User: The target is the flagellar assembly factor FliW from Bacillaceae.

Target sequence: MRIQTKYLGEVDSNEELVINFFSGLPGFTNESKFMLLDLPGNPVFQILQSIITPDIAFVLTNPYHFHQDYAFELDSTVNESLKITNEKDVTVFSIVTLKDPFENSTLNLKAPIIINPTSKLGKQYILNVDNYLTKTSITQVKSSVVRGV

Starting minibinder: MEEEERGRRRAGDPEVIRRRRKIQLAGLQFLKLQAKMRGSLEEARETIEIAEELLEEVEGEESEEGRKTRELLRRILEELRRLERELERRQ

Structures and effects on binding all come from computation, not experiment.

The first trial makes Arg9Pro, Ile23Met and Phe30Asn in the binder. Arg9 pairs with FliW's Asp55, Ile23 touches its Tyr7 and Leu39, and Phe30 lies against its Val44, Phe45, Thr61, Phe66 and Phe102. What happens?

Model: The variant ranks far lower, with no reliable placement on FliW. Asparagine probably suits that hydrophobic patch poorly, and proline may disrupt the first helix.

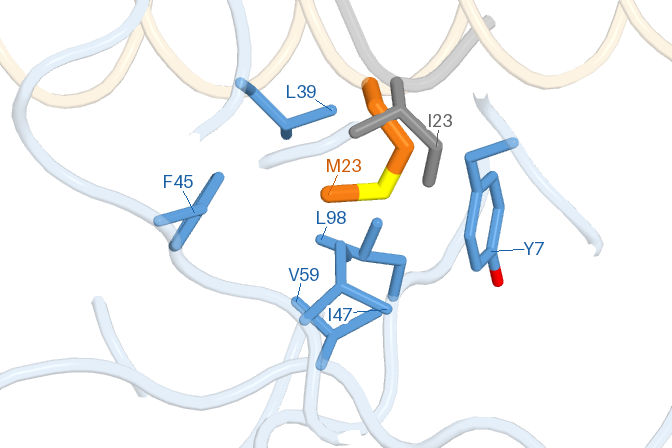
Ile23Met near FliW's Tyr7 and Leu39, with the old side chain gray, the new orange and the target blue. Here and below, any dashes link polar atoms that lie close in one sampled model; the description keeps to bonds found in a majority of the models.

User: What about Arg19Tyr, Arg20Gln and Ile50Val? Arg19 touches the target's Lys6 and Tyr7, Arg20 its Leu8, and Ile50 its Pro43.

Model: Predicted binding is much weaker. The complex is too uncertain to interpret, though the long arginines may help hold that target loop.

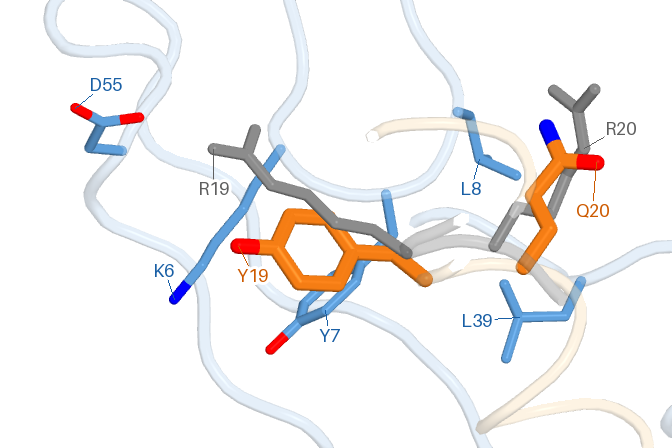
Arg19Tyr and Arg20Gln near FliW's Lys6, Tyr7 and Leu8.

User: And Phe30Tyr, Met37Arg and Leu54Phe? Phe30 occupies the hydrophobic patch, Met37 touches FliW's Phe66 and Lys142, and Leu54 has no lasting target contact.

Model: These are expected to help, and the variant becomes the incumbent. Tyr30 stays against FliW's Val44, Phe66 and Phe102 and hydrogen-bonds to its His65 backbone. Arg37 meets its Val141, while Phe54 stays off the target. The new bond may contribute, but no mutation is isolated.

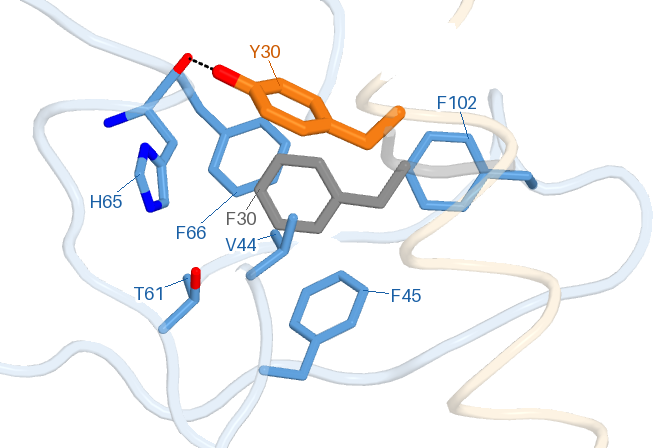
Phe30Tyr among FliW's Val44, His65, Phe66 and Phe102.

User: How do Gln24Thr, Ile50Met and Glu57Tyr fare? Gln24 hydrogen-bonds to the target's Pro40 backbone, Ile50 grazes its Gly41 and Pro43, and Glu57 is clear of it.

Model: They rank lower than the incumbent. Met50 rests on FliW's Pro43 and Tyr57 makes no lasting contact, while Thr24 loses the hydrogen bond, perhaps because it is too short.

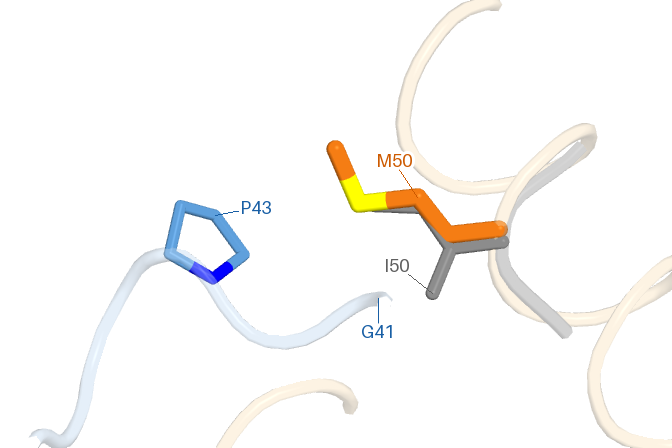
Ile50Met beside FliW's Gly41 and Pro43.

User: Take Gly27Ser, Tyr30Phe and Leu33Asn. Gly27 skims FliW's Asn42, Val44 and Phe45, Tyr30 bonds to its His65, and Leu33 touches its Phe102.

Model: Predicted binding is stronger, making this the incumbent. Ser27 hydrogen-bonds to the target's Asn42 and fits against its Val44 and Phe45. Phe30 keeps its packing without the bond, and Asn33 only brushes FliW's Glu103. Serine plausibly fills a small gap, though binder Arg8 and Lys22 also gain contacts.

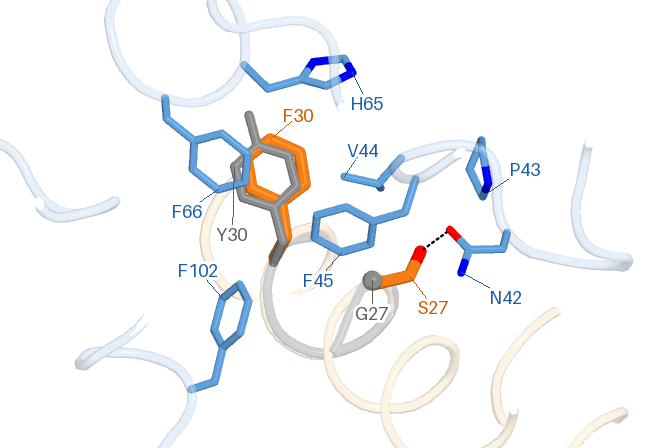
Tyr30Phe and Gly27Ser near FliW's Asn42, Val44 and Phe66.

User: What of Arg9Thr, Ser27Asn and Gln29Ile? Arg9 binds the target's Gln4, Glu10 and Asp55, Ser27 bonds to its Asn42, and Gln29 touches its Phe102.

Model: The ranking is essentially unchanged, so the incumbent stays. Thr9 lets go of FliW, Asn27 bonds to its Gly41 backbone, and Ile29 still touches its Phe102. Binder Arg9's contacts seem dispensable, unless gains elsewhere offset them.

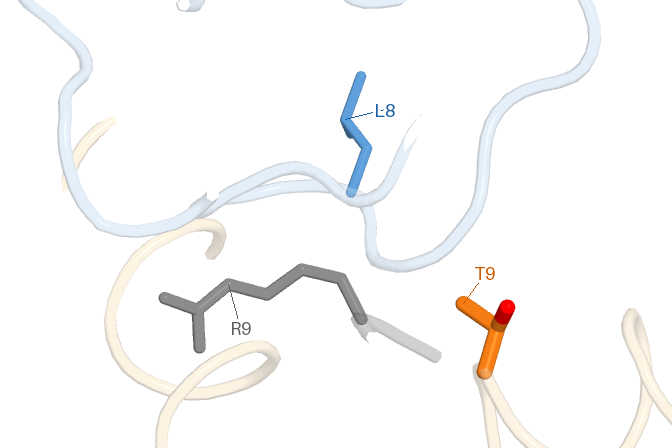
Arg9Thr near FliW's Leu8, with the old binder laid onto the new pose.

User: Consider Ala26Leu, Phe30Tyr and Asn33Leu. Ala26 sits against FliW's Phe45, Leu98 and Phe102, Phe30 is in the hydrophobic patch, and Asn33 grazes its Glu103.

Model: The combination is expected to hurt badly. Tyr30 regains its backbone bond to the target's His65, and Leu33 just reaches its Thr139. Leu26 loses FliW's Phe45, and binder Lys22 leaves its Leu98. Tyr30 and Leu33 appeared together in an earlier incumbent, so crowding at position 26 is a reasonable suspect.

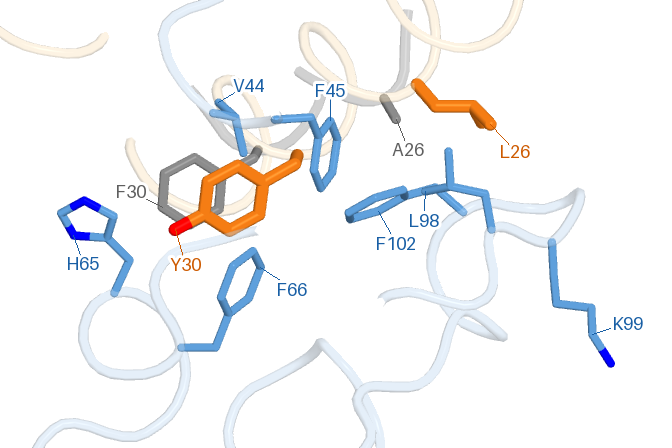
Phe30Tyr and Ala26Leu near FliW's Phe66, Leu98 and Phe102.

User: And Gly7Trp, Val16Leu and Arg19Met? Binder Gly7 has no lasting contact, Val16 touches FliW's Tyr7 and Leu8, and Arg19 its Lys6 and Tyr7.

Model: Predicted binding weakens sharply. Trp7 reaches the target's Gln4 and Pro54, but Leu16 shifts to its Lys6, Met19 keeps only its Tyr7, and binder Arg9 loses its backbone bonds. The fit along this loop is probably disturbed.

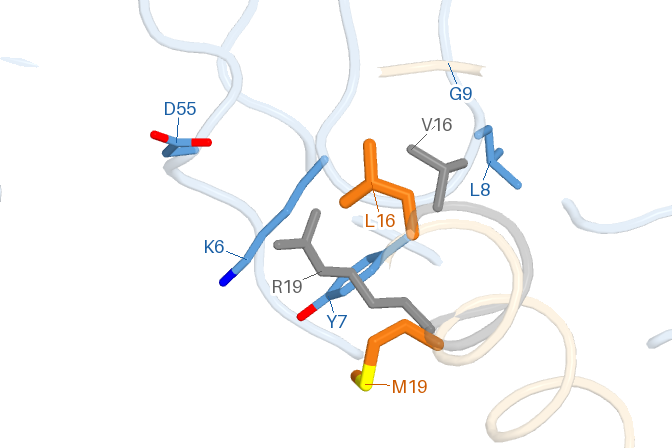
Val16Leu and Arg19Met beside FliW's Lys6, Tyr7 and Leu8.

User: What follows from Arg8Thr, Ala26Trp and Phe30His? Binder Arg8 pairs with the target's Glu10, while Ala26 and Phe30 both touch its Phe102 and nearby hydrophobic residues.

Model: This ranks far lower, and no dependable complex emerges. Tryptophan may be too large for alanine's place, and histidine too polar for phenylalanine's.

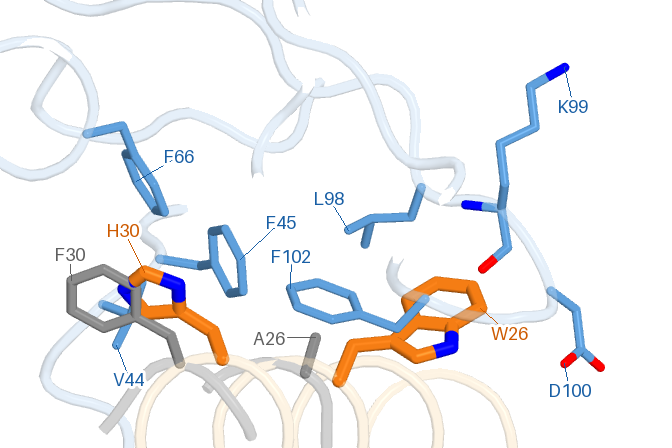
Ala26Trp and Phe30His near FliW's Phe45, Leu98 and Phe102.

User: How about Arg20Met, Ile23Phe and Ala26Ser? Arg20 bonds to FliW's Tyr7 backbone, Ile23 packs against its Tyr7, Leu39, Phe45 and Leu98, and Ala26 against its Phe45, Leu98 and Phe102.

Model: They are expected to hurt. Met20 packs without the bond, Phe23 leaves the target's Tyr7 and reaches its Val59 and Phe102, and Ser26 keeps little contact. The binder shifts, possibly to accommodate the ring.

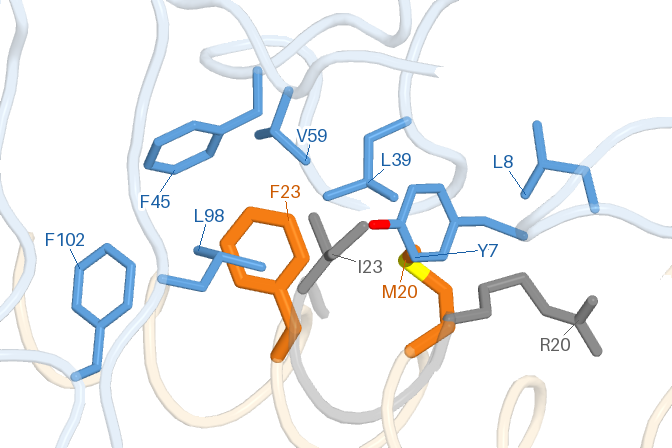
Ile23Phe and Arg20Met near FliW's Tyr7, Leu39 and Phe45.

User: Try Phe30Tyr, Asn33Leu and Gln34Leu. Phe30 touches the target's Val44, His65, Phe66 and Phe102, Asn33 grazes its Glu103, and Gln34 has no lasting partner.

Model: This ranks higher and becomes the incumbent. Tyr30 bonds to FliW's His65 and adds its Phe45 and Ile138. Leu33 covers its Phe66, Phe102 and Thr139, Leu34 its His65 and Phe66, and binder Arg37 joins them on Phe66. Burying that ring likely helps. The seventh trial shared Tyr30 and Leu33, so the difference lies in adding Leu34, keeping Ala26, or both.

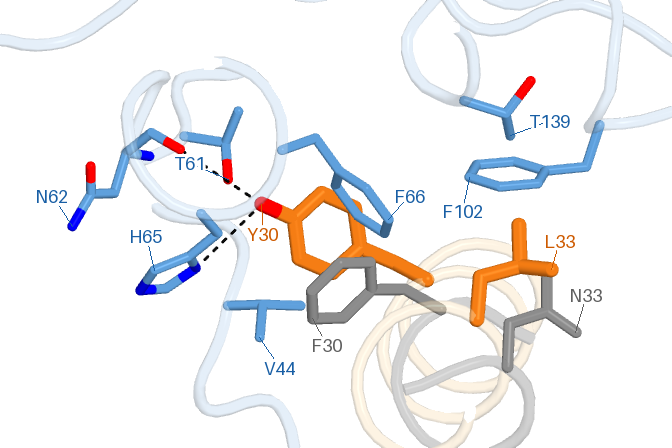
Phe30Tyr and Asn33Leu near FliW's His65, Phe66 and Phe102.

User: What about Ser27Glu, Arg37Lys and Phe54Lys? Ser27 bonds to FliW's Asn42, Arg37 lies on its Phe66, and Phe54 is off the interface.

Model: Predicted binding is much weaker. Glu27 touches only the target's Phe45, neither lysine holds a target contact, and binder Tyr30 and Leu31 lose some packing. A longer, charged side chain probably fits poorly where serine sat.

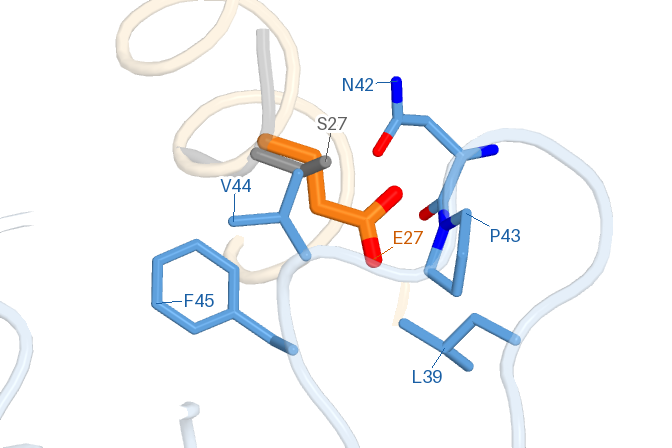
Ser27Glu near FliW's Asn42 and Phe45.

User: And Val16Ala, Leu34Lys and Arg37Lys? Val16 touches the target's Tyr7 and Leu8, Leu34 its His65 and Phe66, and Arg37 its Phe66.

Model: The design falls far down the ranking. Ala16 loses FliW's Leu8, and both lysines disengage. Reduced hydrophobic cover at both ends of the interface is a likely cause.

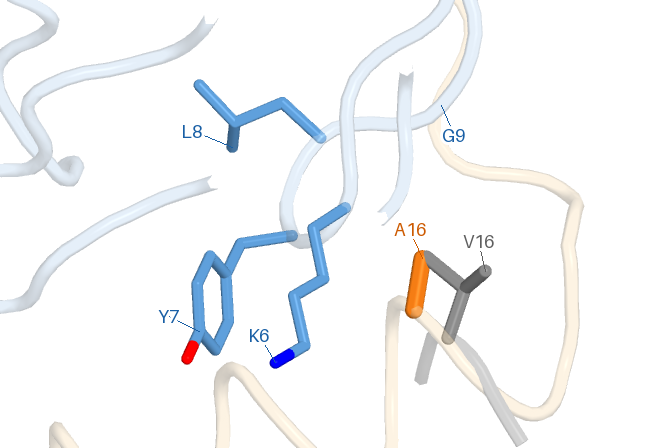
Val16Ala beside FliW's Tyr7 and Leu8.

User: How do Ile23Leu, Tyr30Phe and Leu31Phe compare? Ile23 touches FliW's Tyr7, Leu39 and Phe45, Tyr30 bonds to its His65, and Leu31 touches its Pro43 and Val44.

Model: They rank lower. Leu23 and Phe30 reach further hydrophobic target residues, and Phe31 keeps leucine's partners. The bond to FliW's His65 is lost, but the fifth trial improved despite Tyr30Phe, so the contacts offer no clear explanation.

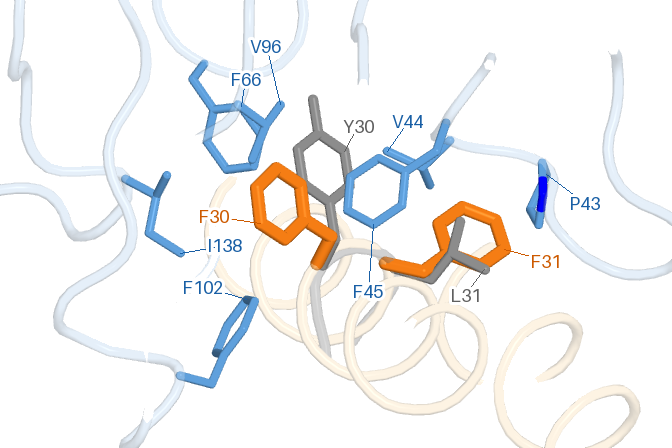
Tyr30Phe and Leu31Phe near FliW's Pro43, Val44 and Phe66.

User: What about Ile23Ala, Tyr30Phe and Leu34Pro? Ile23 rests on the target's Tyr7, Leu39 and Phe45, while Tyr30 and Leu34 engage its His65 and Phe66.

Model: A large loss of binding is predicted, with no trustworthy docking. Alanine may leave a cavity, and proline probably distorts the main binding helix.

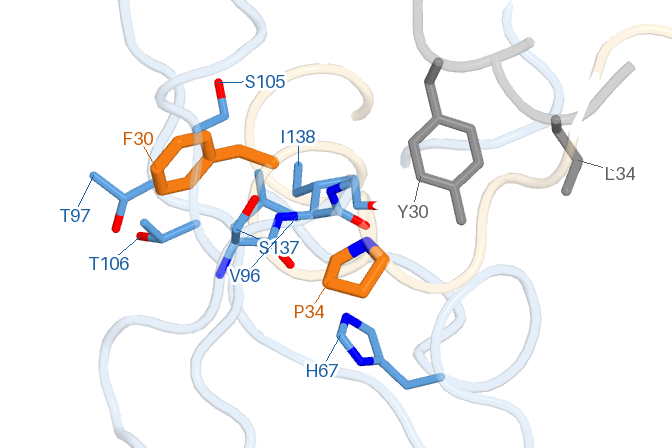
Tyr30Phe and Leu34Pro near FliW's Val96 and Ile138, with the variant laid onto the earlier design's pose.

User: And Arg19Lys, Ala26Glu and Leu33Glu? Arg19 bonds to FliW's Lys6 backbone, Ala26 touches its Leu98 and Phe102, and Leu33 its Phe66, Phe102 and Thr139.

Model: These are expected to hurt greatly. Lys19 trades that bond for a salt bridge to the target's Asp55. Glu26 presses against its Leu98 and Phe102, while Glu33 loses Phe102 and nears its Glu103. Buried charge and repulsion are plausible costs.

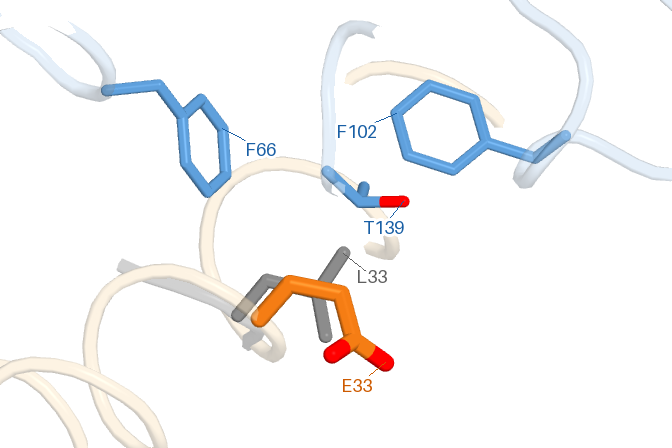
Leu33Glu near FliW's Phe66, Phe102 and Thr139.

User: Which design is best overall, and what does FliW want?

Model: The eleventh trial's design ranks highest, far above the start, and carries Gly27Ser, Phe30Tyr, Gln34Leu, Met37Arg and Leu54Phe.

Final sequence: MEEEERGRRRAGDPEVIRRRRKIQLASLQYLKLLAKRRGSLEEARETIEIAEEFLEEVEGEESEEGRKTRELLRRILEELRRLERELERRQ

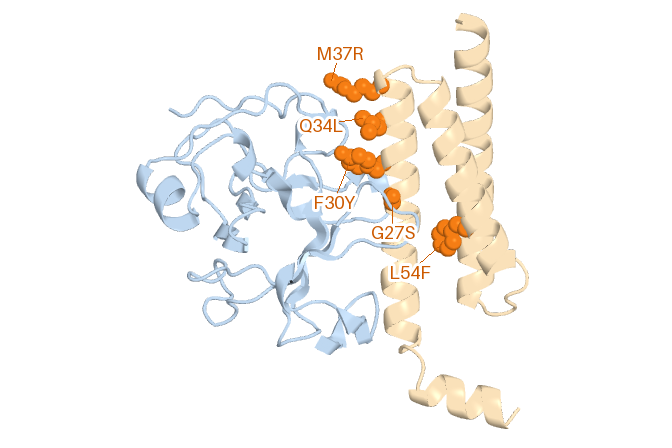
The final complex, with FliW pale blue, the binder pale orange and side chains differing from the start as orange spheres.

The predictions favor a binder whose second helix covers FliW's hydrophobic surface, though every trial combines mutations, so individual preferences are inferred. Binder position 30 suits tyrosine or phenylalanine, facing the target's Val44, Phe45, Phe66 and Phe102. Leucines at 33 and 34, with Arg37, cover the target's Phe66, and Leu31 rests on its Pro43 and Val44.

Binder position 26 favors alanine, and 27 a small hydrogen-bonding residue such as serine, beside FliW's Asn42. Binder Val16 and Ile23 supply branched hydrophobic packing around the target's Tyr7, while Arg19 and Arg20 bond to that loop's backbone.

The predictions disfavor bulk at binder position 26, glutamate at 26, 27 or 33, lysine at 34 or 37, asparagine or histidine at 30, and proline within the helices.